# Nanobody design against a lasso peptide biosynthesis B2 protein

The target is the lasso peptide biosynthesis B2 protein from Parasphingorhabdus sp.

Target sequence: MGIENMQLKKGLSLLGRIWRLPWQKKLLLTEALIWLTIARIAHMILPFRHFIKVYGVVNQSSPQSVGQDISFLASGICTSIMRVAAVLPFETRCLPQSFAAQMMLSRRRISTTTYLGVHKDRKQRYSGISGSVAHAWVRVGEKIVIGGDTASDFTPVAQYSRSE

Starting nanobody, numbered sequentially: QVQLAETGGGLVQPGGARTLSCAASESLLNLLIVGWYRQAPGKPRELVAEINLAGDTNYGDSLKGRFTISRDNAANTVNLQMNNLAPEDTALYYCNAIALYYEDLVGYWGQGTQVTVSS

The predicted pose of the binder on its target:
């Protein structure tokens, strides 16, 4: 029994759980899959400057206070993105996840702030070690909904806000 | 790929002033940090100054107060104003830019411009 058999068994269990979900959550997972795939392809082909406007206006900030219904909806959307990202056969890092989140949150007219940061340790920034050099995270209201688990290791150097 | 071109180097008398300019082949709005580094003969390369997209600046420990970094988004340049130059400021000055390219932070260096402070 190799790693491939464990991956297959995990895939079948996930499919079973997906079949049992309410229709609305199935739609969220499908939408997340579409946007993560689009984000992956776009980030492979196009420079960052083509995506910068998706994140909104530079040096702007979204409201810190939002209604509980908006906060709950935003968390559900971003949880769906992270769930799909965890099972994809290709690596989907914080920037593609932030792109997908922005597309899905904008469809629901939810205002966001997206941060881009560089590692606090300058040696990490110039070492060429991928994945430890930059981070993106997304805030809705007071809550970081994408990328919050490691954001403290990074210094924000840019922020963008999309007001809805 | 970002290309960086430094200008403004040359011979300067002690106490003099000079402005270095770094022109980028790509919009500065796509560069997360742009900065100046210098390397004197026999010494390691050190940070002189850097400026991020938000306009926040950071200066090397021994250089604060004499050097000022600024960005000109219209001219697409990052400038280093150096005042009260001394012989210890003699070095090769490099422009560095850090851009987010293809999910990674990518550093680009210019070829450098020599500043020589002599009596």
């Amino acid at each position: 029994m190799g790693i491939e058999n464990m991956q297959l068994k995990k895939g079948l269990s996930l499919l079973g759980r997906i079949w049992r979900l309410p229709w609305q959550k199935k739609l969220l997972l499908t939408e997340a899959l579409i946007w993560l795939t689009i984000a992956r392809i776009a980030h492979m082909i196009l420079p960052f400057r083509h995506f910068i406007k998706v994140y909104g206006v530079v040096n702007q900030s979204s409201p810190q206070s939002v209604g509980q219904d908006i906060s709950f909806l935003a968390s559900g959307i971003c949880t769906s993105i992270m769930r799909v990202a965890a099972v994809l056969p290709f690596e989907t890092r914080c920037l593609p996840q932030s792109f997908a989140a922005q597309m899905m949150l904008s469809r629901r007219r939810i205002s966001t702030t997206t941060y881009l940061g560089v590692h606090k340790d300058r040696k990490q920034r110039y070492s060429g070690i991928s994945g430890s050099v930059a981070h993106a995270w997304v805030r809705v209201g007071e809550k970081i909904v994408i990328g919050g688990d490691t954001a403290s290791d990074f210094t924000p150097v840019a922020q963008y806000s999309r007001s809805e | 790929q970002v290309q960086l071109a430094e200008t403004g180097g040359g011979l300067v008398q002690p106490g003099g002033a000079r402005t270095l300019s770094c022109a980028a082949s790509e919009s500065l709005l796509n560069l997360l940090i742009v900065g100046w580094y210098r390397q004197a003969p026999g010494k390691p390369r050190e940070l002189v100054a850097e400026i991020n997209l938000a306009g926040d600046t950071n200066y090397g420990d021994s250089l604060k107060g004499r050097f000022t970094i600024s960005r000109d988004n219209a001219a697409n340049t990052v400038n280093l104003q150096m005042n009260n130059l001394a012989p210890e400021d003699t070095a090769l000055y490099y422009c560095n830019a850090i851009a987010l390219y293809y999910e990674d932070l990518v550093g680009y260096w210019g070829q450098g411009t020599q500043v020589t402070v002599s009596s």

All structures and binding outcomes here are computed predictions, not measurements.

## Design 1: Asn30Gly

What happens when Asn30Gly removes a side chain from the binder's CDR1 loop?

Prediction: Binding is expected to stay about the same. Asn30 rests against target Arg49, while glycine makes no lasting contact, so that interaction seems dispensable. The starting nanobody remains the parent sequence, on which the next design is built.

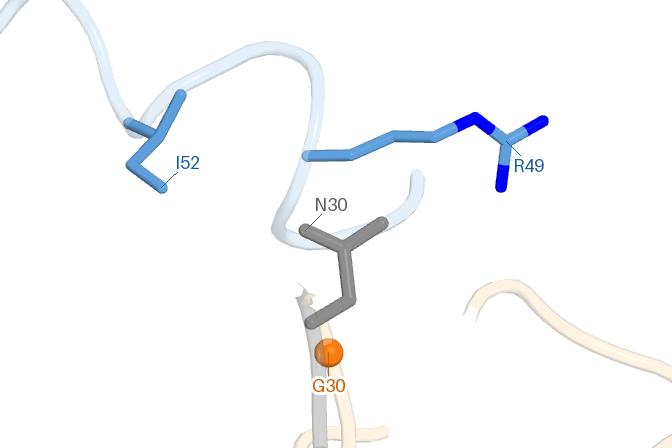
Asn30Gly near target Arg49 and Ile52, with the old side chain gray, the new residue orange and target residues blue. Dashes in these pictures mark polar contacts in a single prediction; a bond that most other predictions lack is treated as absent in the text.

## Design 2: Val34Met

Does a longer CDR1 side chain, Val34Met, make a difference?

Prediction: This is expected to be a comparable binder. Neither residue steadily contacts the target, which probably explains the result. Val34 stays.

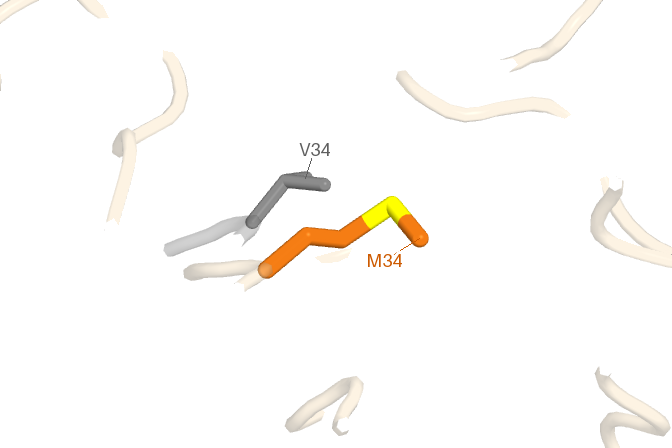
Val34Met, with no target residue near enough to draw.

## Design 3: Asn30Gly and Tyr102Gln

What if Asn30Gly is paired with Tyr102Gln in CDR3?

Prediction: Expected binding is similar, and the parent sequence stands. Gly30 only grazes target Phe48. Tyr102 lies against target His43 and Met44; glutamine keeps the Met44 contact and hydrogen-bonds to that residue's backbone, perhaps offsetting the lost ring.

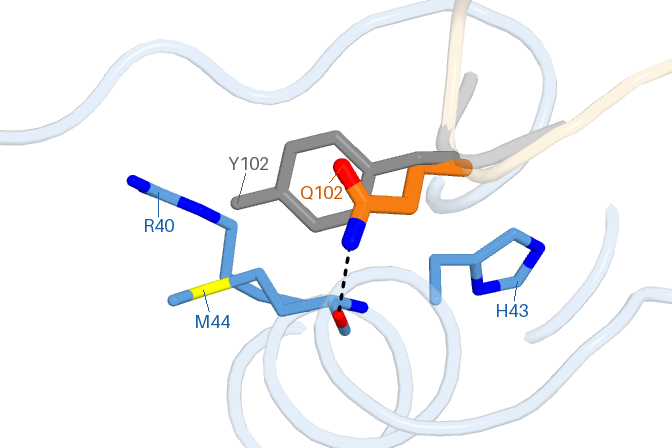
Tyr102Gln beside target Arg40, His43 and Met44.

## Design 4: Leu29Ile

How does moving a side-chain branch in CDR1, Leu29Ile, affect binding?

Prediction: The design is expected to be neither stronger nor weaker. Leu29 has no steady contact, and isoleucine merely brushes target Ile52, Val58 and Tyr160, apparently too lightly to matter. The change is dropped.

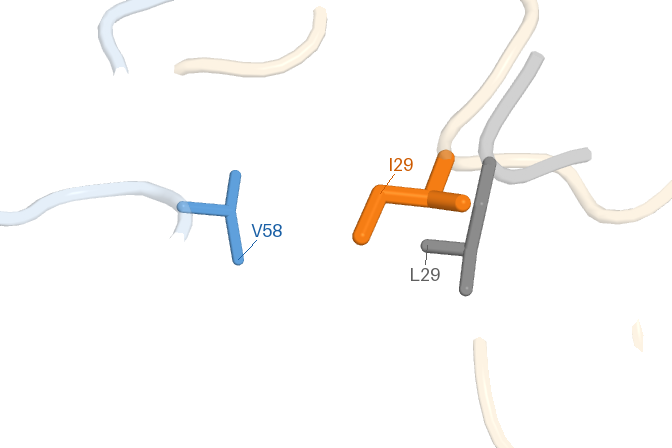
Leu29Ile near target Val58.

## Design 5: Asn30Pro

What does a proline in CDR1, Asn30Pro, do?

Prediction: This is expected to be a stronger binder. Position 30 trades contact with target Arg49 for Phe48, whose aromatic ring suits proline's nonpolar one. Binder Glu26 gains a backbone hydrogen bond to target Arg49, binder Ala54 pairs backbones with target Val157, and binder Ile98 meets target Arg125.

Since flexible glycine makes no difference here, proline may help through both its new contact and its restraint of the loop. This design becomes the parent sequence.

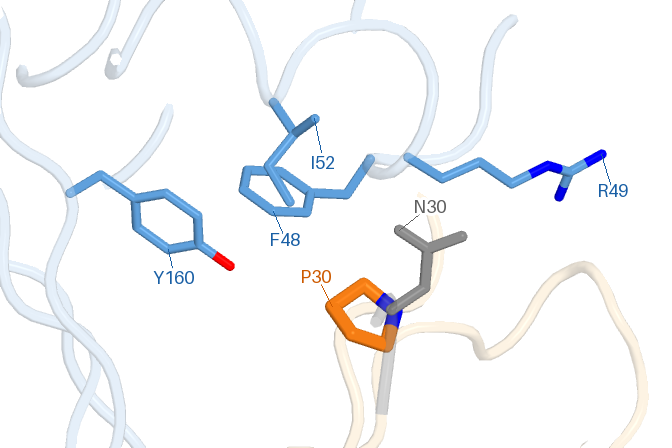
Asn30Pro with target Phe48, Arg49, Ile52 and Tyr160.

## Design 6: Leu32Ile and Leu53Phe

How do Leu32Ile in CDR1 and Leu53Phe in CDR2 fare together?

Prediction: A much weaker binder is expected, and neither change is kept. In the parent sequence, Leu32 nestles against Leu116, Val118 and Val157 on the target's strands, while Leu53 meets target Ala158. The variant cannot be placed reliably on the target, so its contacts are unknown. This hydrophobic patch may need a particular shape, but neither change can be blamed alone.

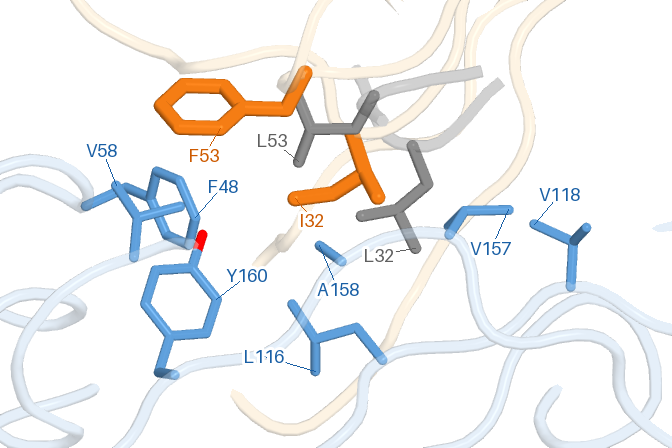
Leu32Ile and Leu53Phe with target residues including Leu116, Val118, Val157 and Ala158.

## Design 7: Asn52Leu

What follows when Asn52Leu makes a CDR2 position nonpolar?

Prediction: The result is expected to be a weaker binder. Both residues contact target Val157, but binder Glu26 loses its backbone hydrogen bond to target Arg49, and binder Pro30 and Leu32 lose target Phe48 and Val118, respectively. Leucine may shift how neighbouring CDR1 sits. Asn52 stays.

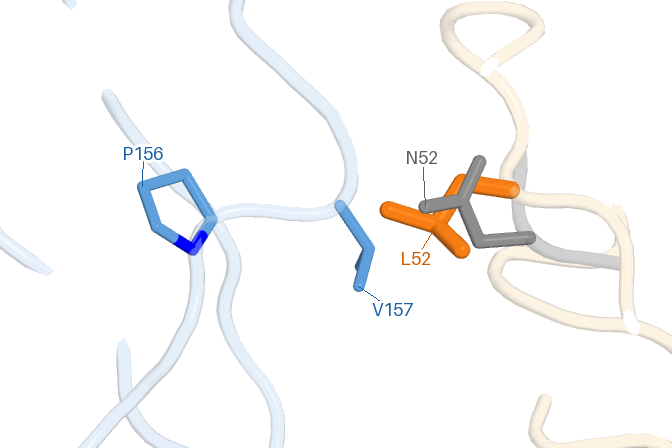
Asn52Leu beside target Pro156 and Val157.

## Design 8: Leu32Pro and Leu53Lys

What is the effect of combining Leu32Pro in CDR1 with Leu53Lys in CDR2?

Prediction: Binding is expected to be far weaker, so the parent sequence is retained. No dependable bound arrangement emerges. Proline could withdraw Leu32's cover of target Leu116, Val118 and Val157, while lysine could bring a charge beside nonpolar target Ala158. Their effects cannot be separated.

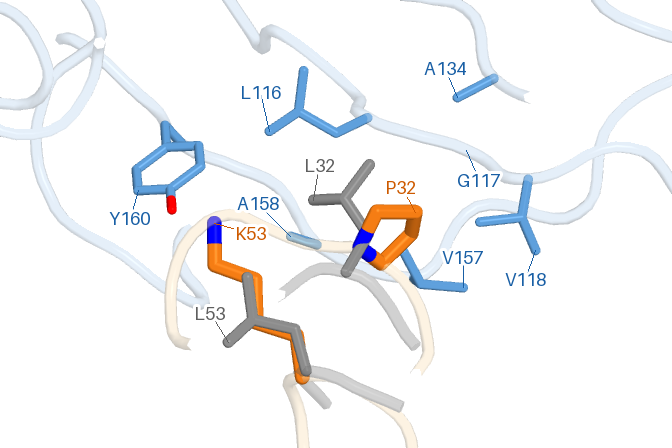
Leu32Pro and Leu53Lys laid onto the parent's pose, near target Leu116, Val118, Val157 and Ala158.

## Design 9: Ile98Gly

How does the binder respond to Ile98Gly in CDR3?

Prediction: It is expected to be a far weaker binder. Ile98 sits against target Val118, Arg125 and Val133; with glycine, the binder's placement becomes uncertain. This single change suggests that isoleucine's hydrophobic bulk matters, though added loop flexibility may also contribute. Ile98 is retained.

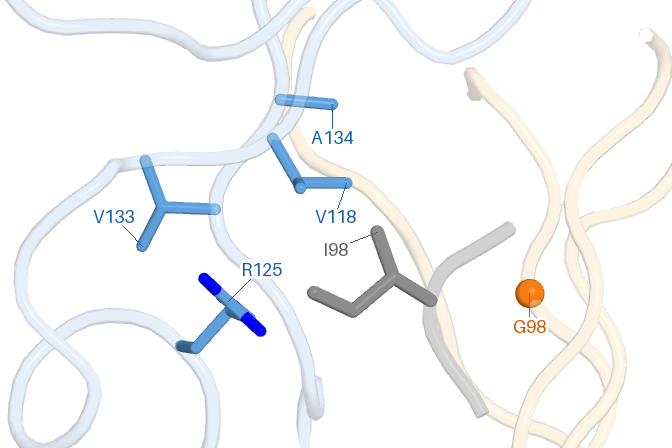
Ile98Gly with target Val118, Arg125, Val133 and Ala134.

## Design 10: Ile33Ala

What does shortening a CDR1 side chain with Ile33Ala do?

Prediction: Expected binding is essentially unchanged. Ile33 contacts target Val118, whereas alanine only skims Val118 and Arg125. Binder Leu53 and Ala54 gain contact with target Val157, possibly compensating. The parent sequence keeps Ile33.

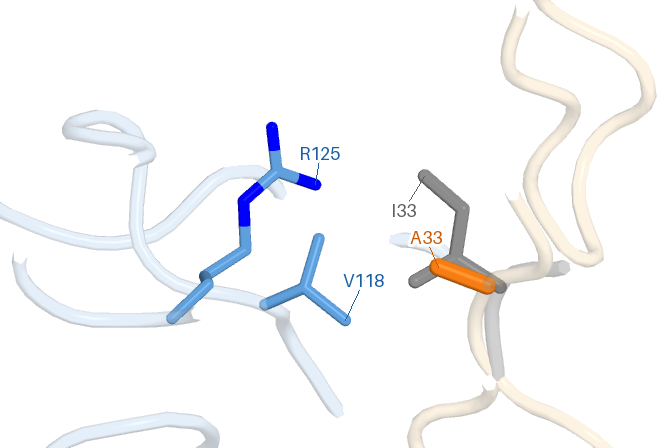
Ile33Ala near target Val118 and Arg125.

## Design 11: Leu32Met and Gly107Ser

What if Leu32Met in CDR1 accompanies Gly107Ser in CDR3?

Prediction: This pair is expected to give a much weaker binder and is set aside. The modelled complex is too uncertain to reveal new contacts. Methionine may fit target Leu116, Val118 and Val157 less well than branched leucine, or serine may crowd the spot where Gly107 grazes target Val133.

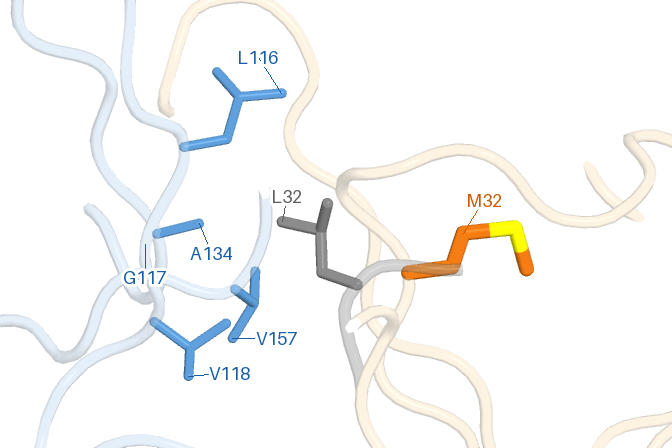
Leu32Met among target residues including Leu116, Val118 and Val157.

## Design 12: Glu50Trp and Leu53Tyr

How do two aromatic residues in CDR2, Glu50Trp and Leu53Tyr, affect binding?

Prediction: The design is expected to be a weaker binder, and it docks differently. Glu50's salt bridges to target Arg122 and Arg125 disappear. Tryptophan instead meets target Val58, Asn59 and Ala158 and hydrogen-bonds to the Val157 backbone. Position 53 moves from target Ala158 to Phe48, Arg49 and Ile52. The new contacts apparently do not make up for the old ones, and neither change is kept.

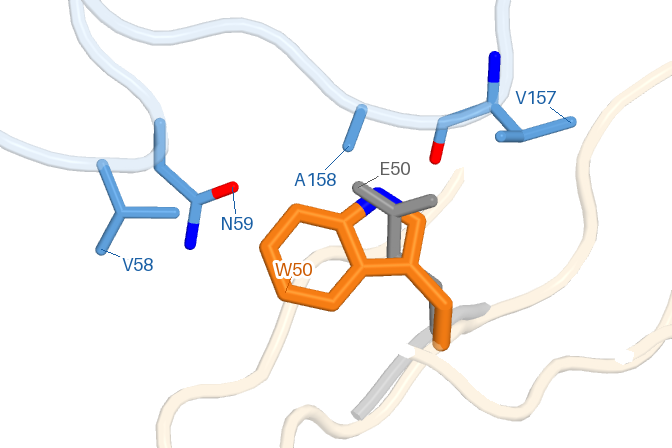
Glu50Trp with the old binder laid onto the new pose, near target Val58, Asn59, Val157 and Ala158.

## Design 13: Leu29Asn and Leu53Ile

What comes of pairing Leu29Asn in CDR1 with Leu53Ile in CDR2?

Prediction: A much stronger binder is expected. Position 29 only brushes target Arg49 before and after, while position 53 shifts from target Ala158 to Val157, a good nonpolar partner for isoleucine. Binder Glu103 gains contact with target Pro96, and binder Trp109 hydrogen-bonds to the backbone of target Tyr126, although binder Ala54 loses its backbone bond to Val157.

These modest shifts do not fully explain so large a gain, and neither change is tested alone. Both enter the parent sequence.

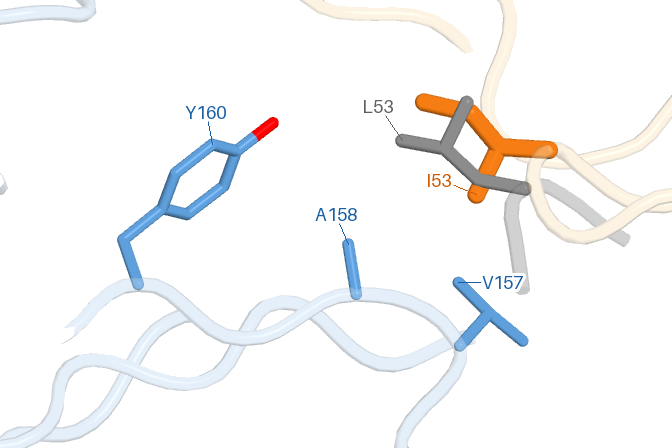
Leu53Ile beside target Val157, Ala158 and Tyr160.

## Design 14: Asn29Trp

What happens when Asn29Trp puts a large ring at that same CDR1 position?

Prediction: This is expected to be a stronger binder. Asparagine hardly reaches target Arg49, but tryptophan lies across Phe48, Arg49 and Ile52 on a target helix. Its broad ring probably covers surface that leucine, isoleucine and asparagine leave exposed. Trp29 joins the parent sequence.

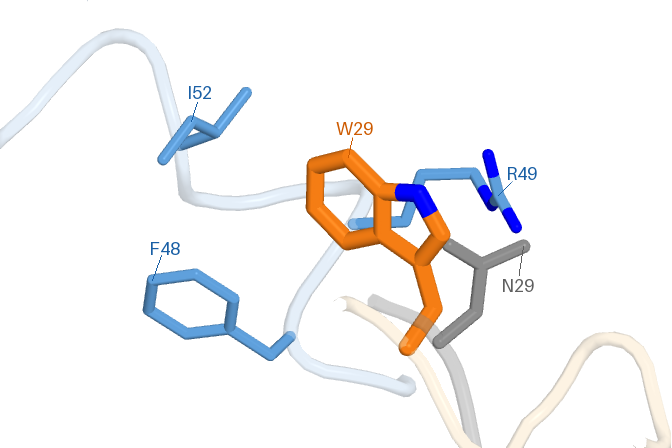
Asn29Trp with target Phe48, Arg49 and Ile52.

## Design 15: Tyr102Trp and Gly107Asn

How does enlarging two CDR3 residues, Tyr102Trp and Gly107Asn, turn out?

Prediction: Far weaker binding is expected, and both changes are dropped. Tyr102 now spans target Ile45, Leu46 and Pro47, whereas tryptophan contacts Met44. Gly107's backbone hydrogen bond with target Gly128 gives way to an asparagine that touches target Val133 and bonds to the Arg125 backbone. Binder Trp109 also loses its hydrogen bond to target Tyr126, though binder Tyr37 gains one. Either larger residue might unsettle CDR3.

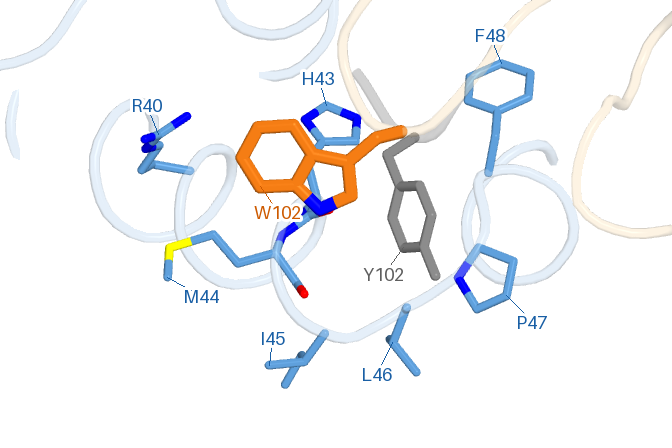
Tyr102Trp near target residues including Met44, Ile45, Leu46 and Pro47.

## The final sequence

Design 14 is the best overall. With Leu29Trp, Asn30Pro and Leu53Ile, it is expected to be a much stronger binder than the starting nanobody, and its interface is predicted with confidence.

Final nanobody: QVQLAETGGGLVQPGGARTLSCAASESLWPLLIVGWYRQAPGKPRELVAEINIAGDTNYGDSLKGRFTISRDNAANTVNLQMNNLAPEDTALYYCNAIALYYEDLVGYWGQGTQVTVSS

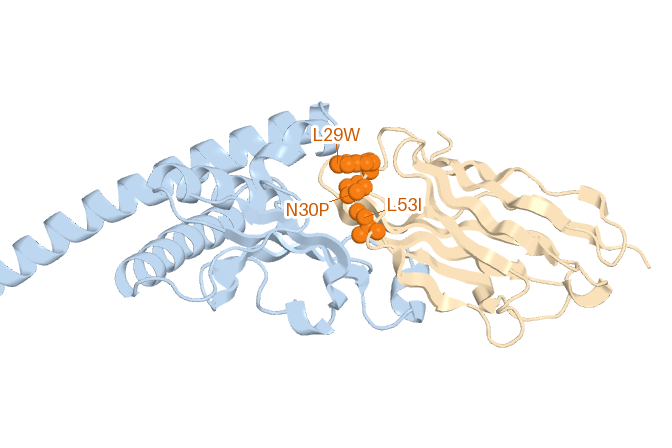
The final complex, with the target pale blue, the binder pale orange and side chains that differ from the start as orange spheres.

## What this target wants from a binder

The predictions favor closely fitted nonpolar side chains on two target surfaces. Around helical Phe48, they favor a large aromatic at binder position 29 and proline at 30. On the patch around target Val118 and Val157, they favor branched aliphatic residues: Leu32, Ile53 and Ile98. Of those three, only position 98 is tested alone. Nearby, binder position 52 does better with asparagine than leucine, while 33 tolerates alanine.

The favored design also matches target arginines with acidic side chains: binder Glu50, Glu103 and Asp104 pair with Arg122, Arg40 and Arg93, respectively. Binder Gly107 and framework Trp109 add hydrogen bonds to the target backbone.

The predictions argue against removing the side chain at binder position 98. Less certainly, because the changes come in pairs, they disfavor replacing Leu32 or Glu50, putting an aromatic residue or lysine at 53, and enlarging Tyr102 or Gly107.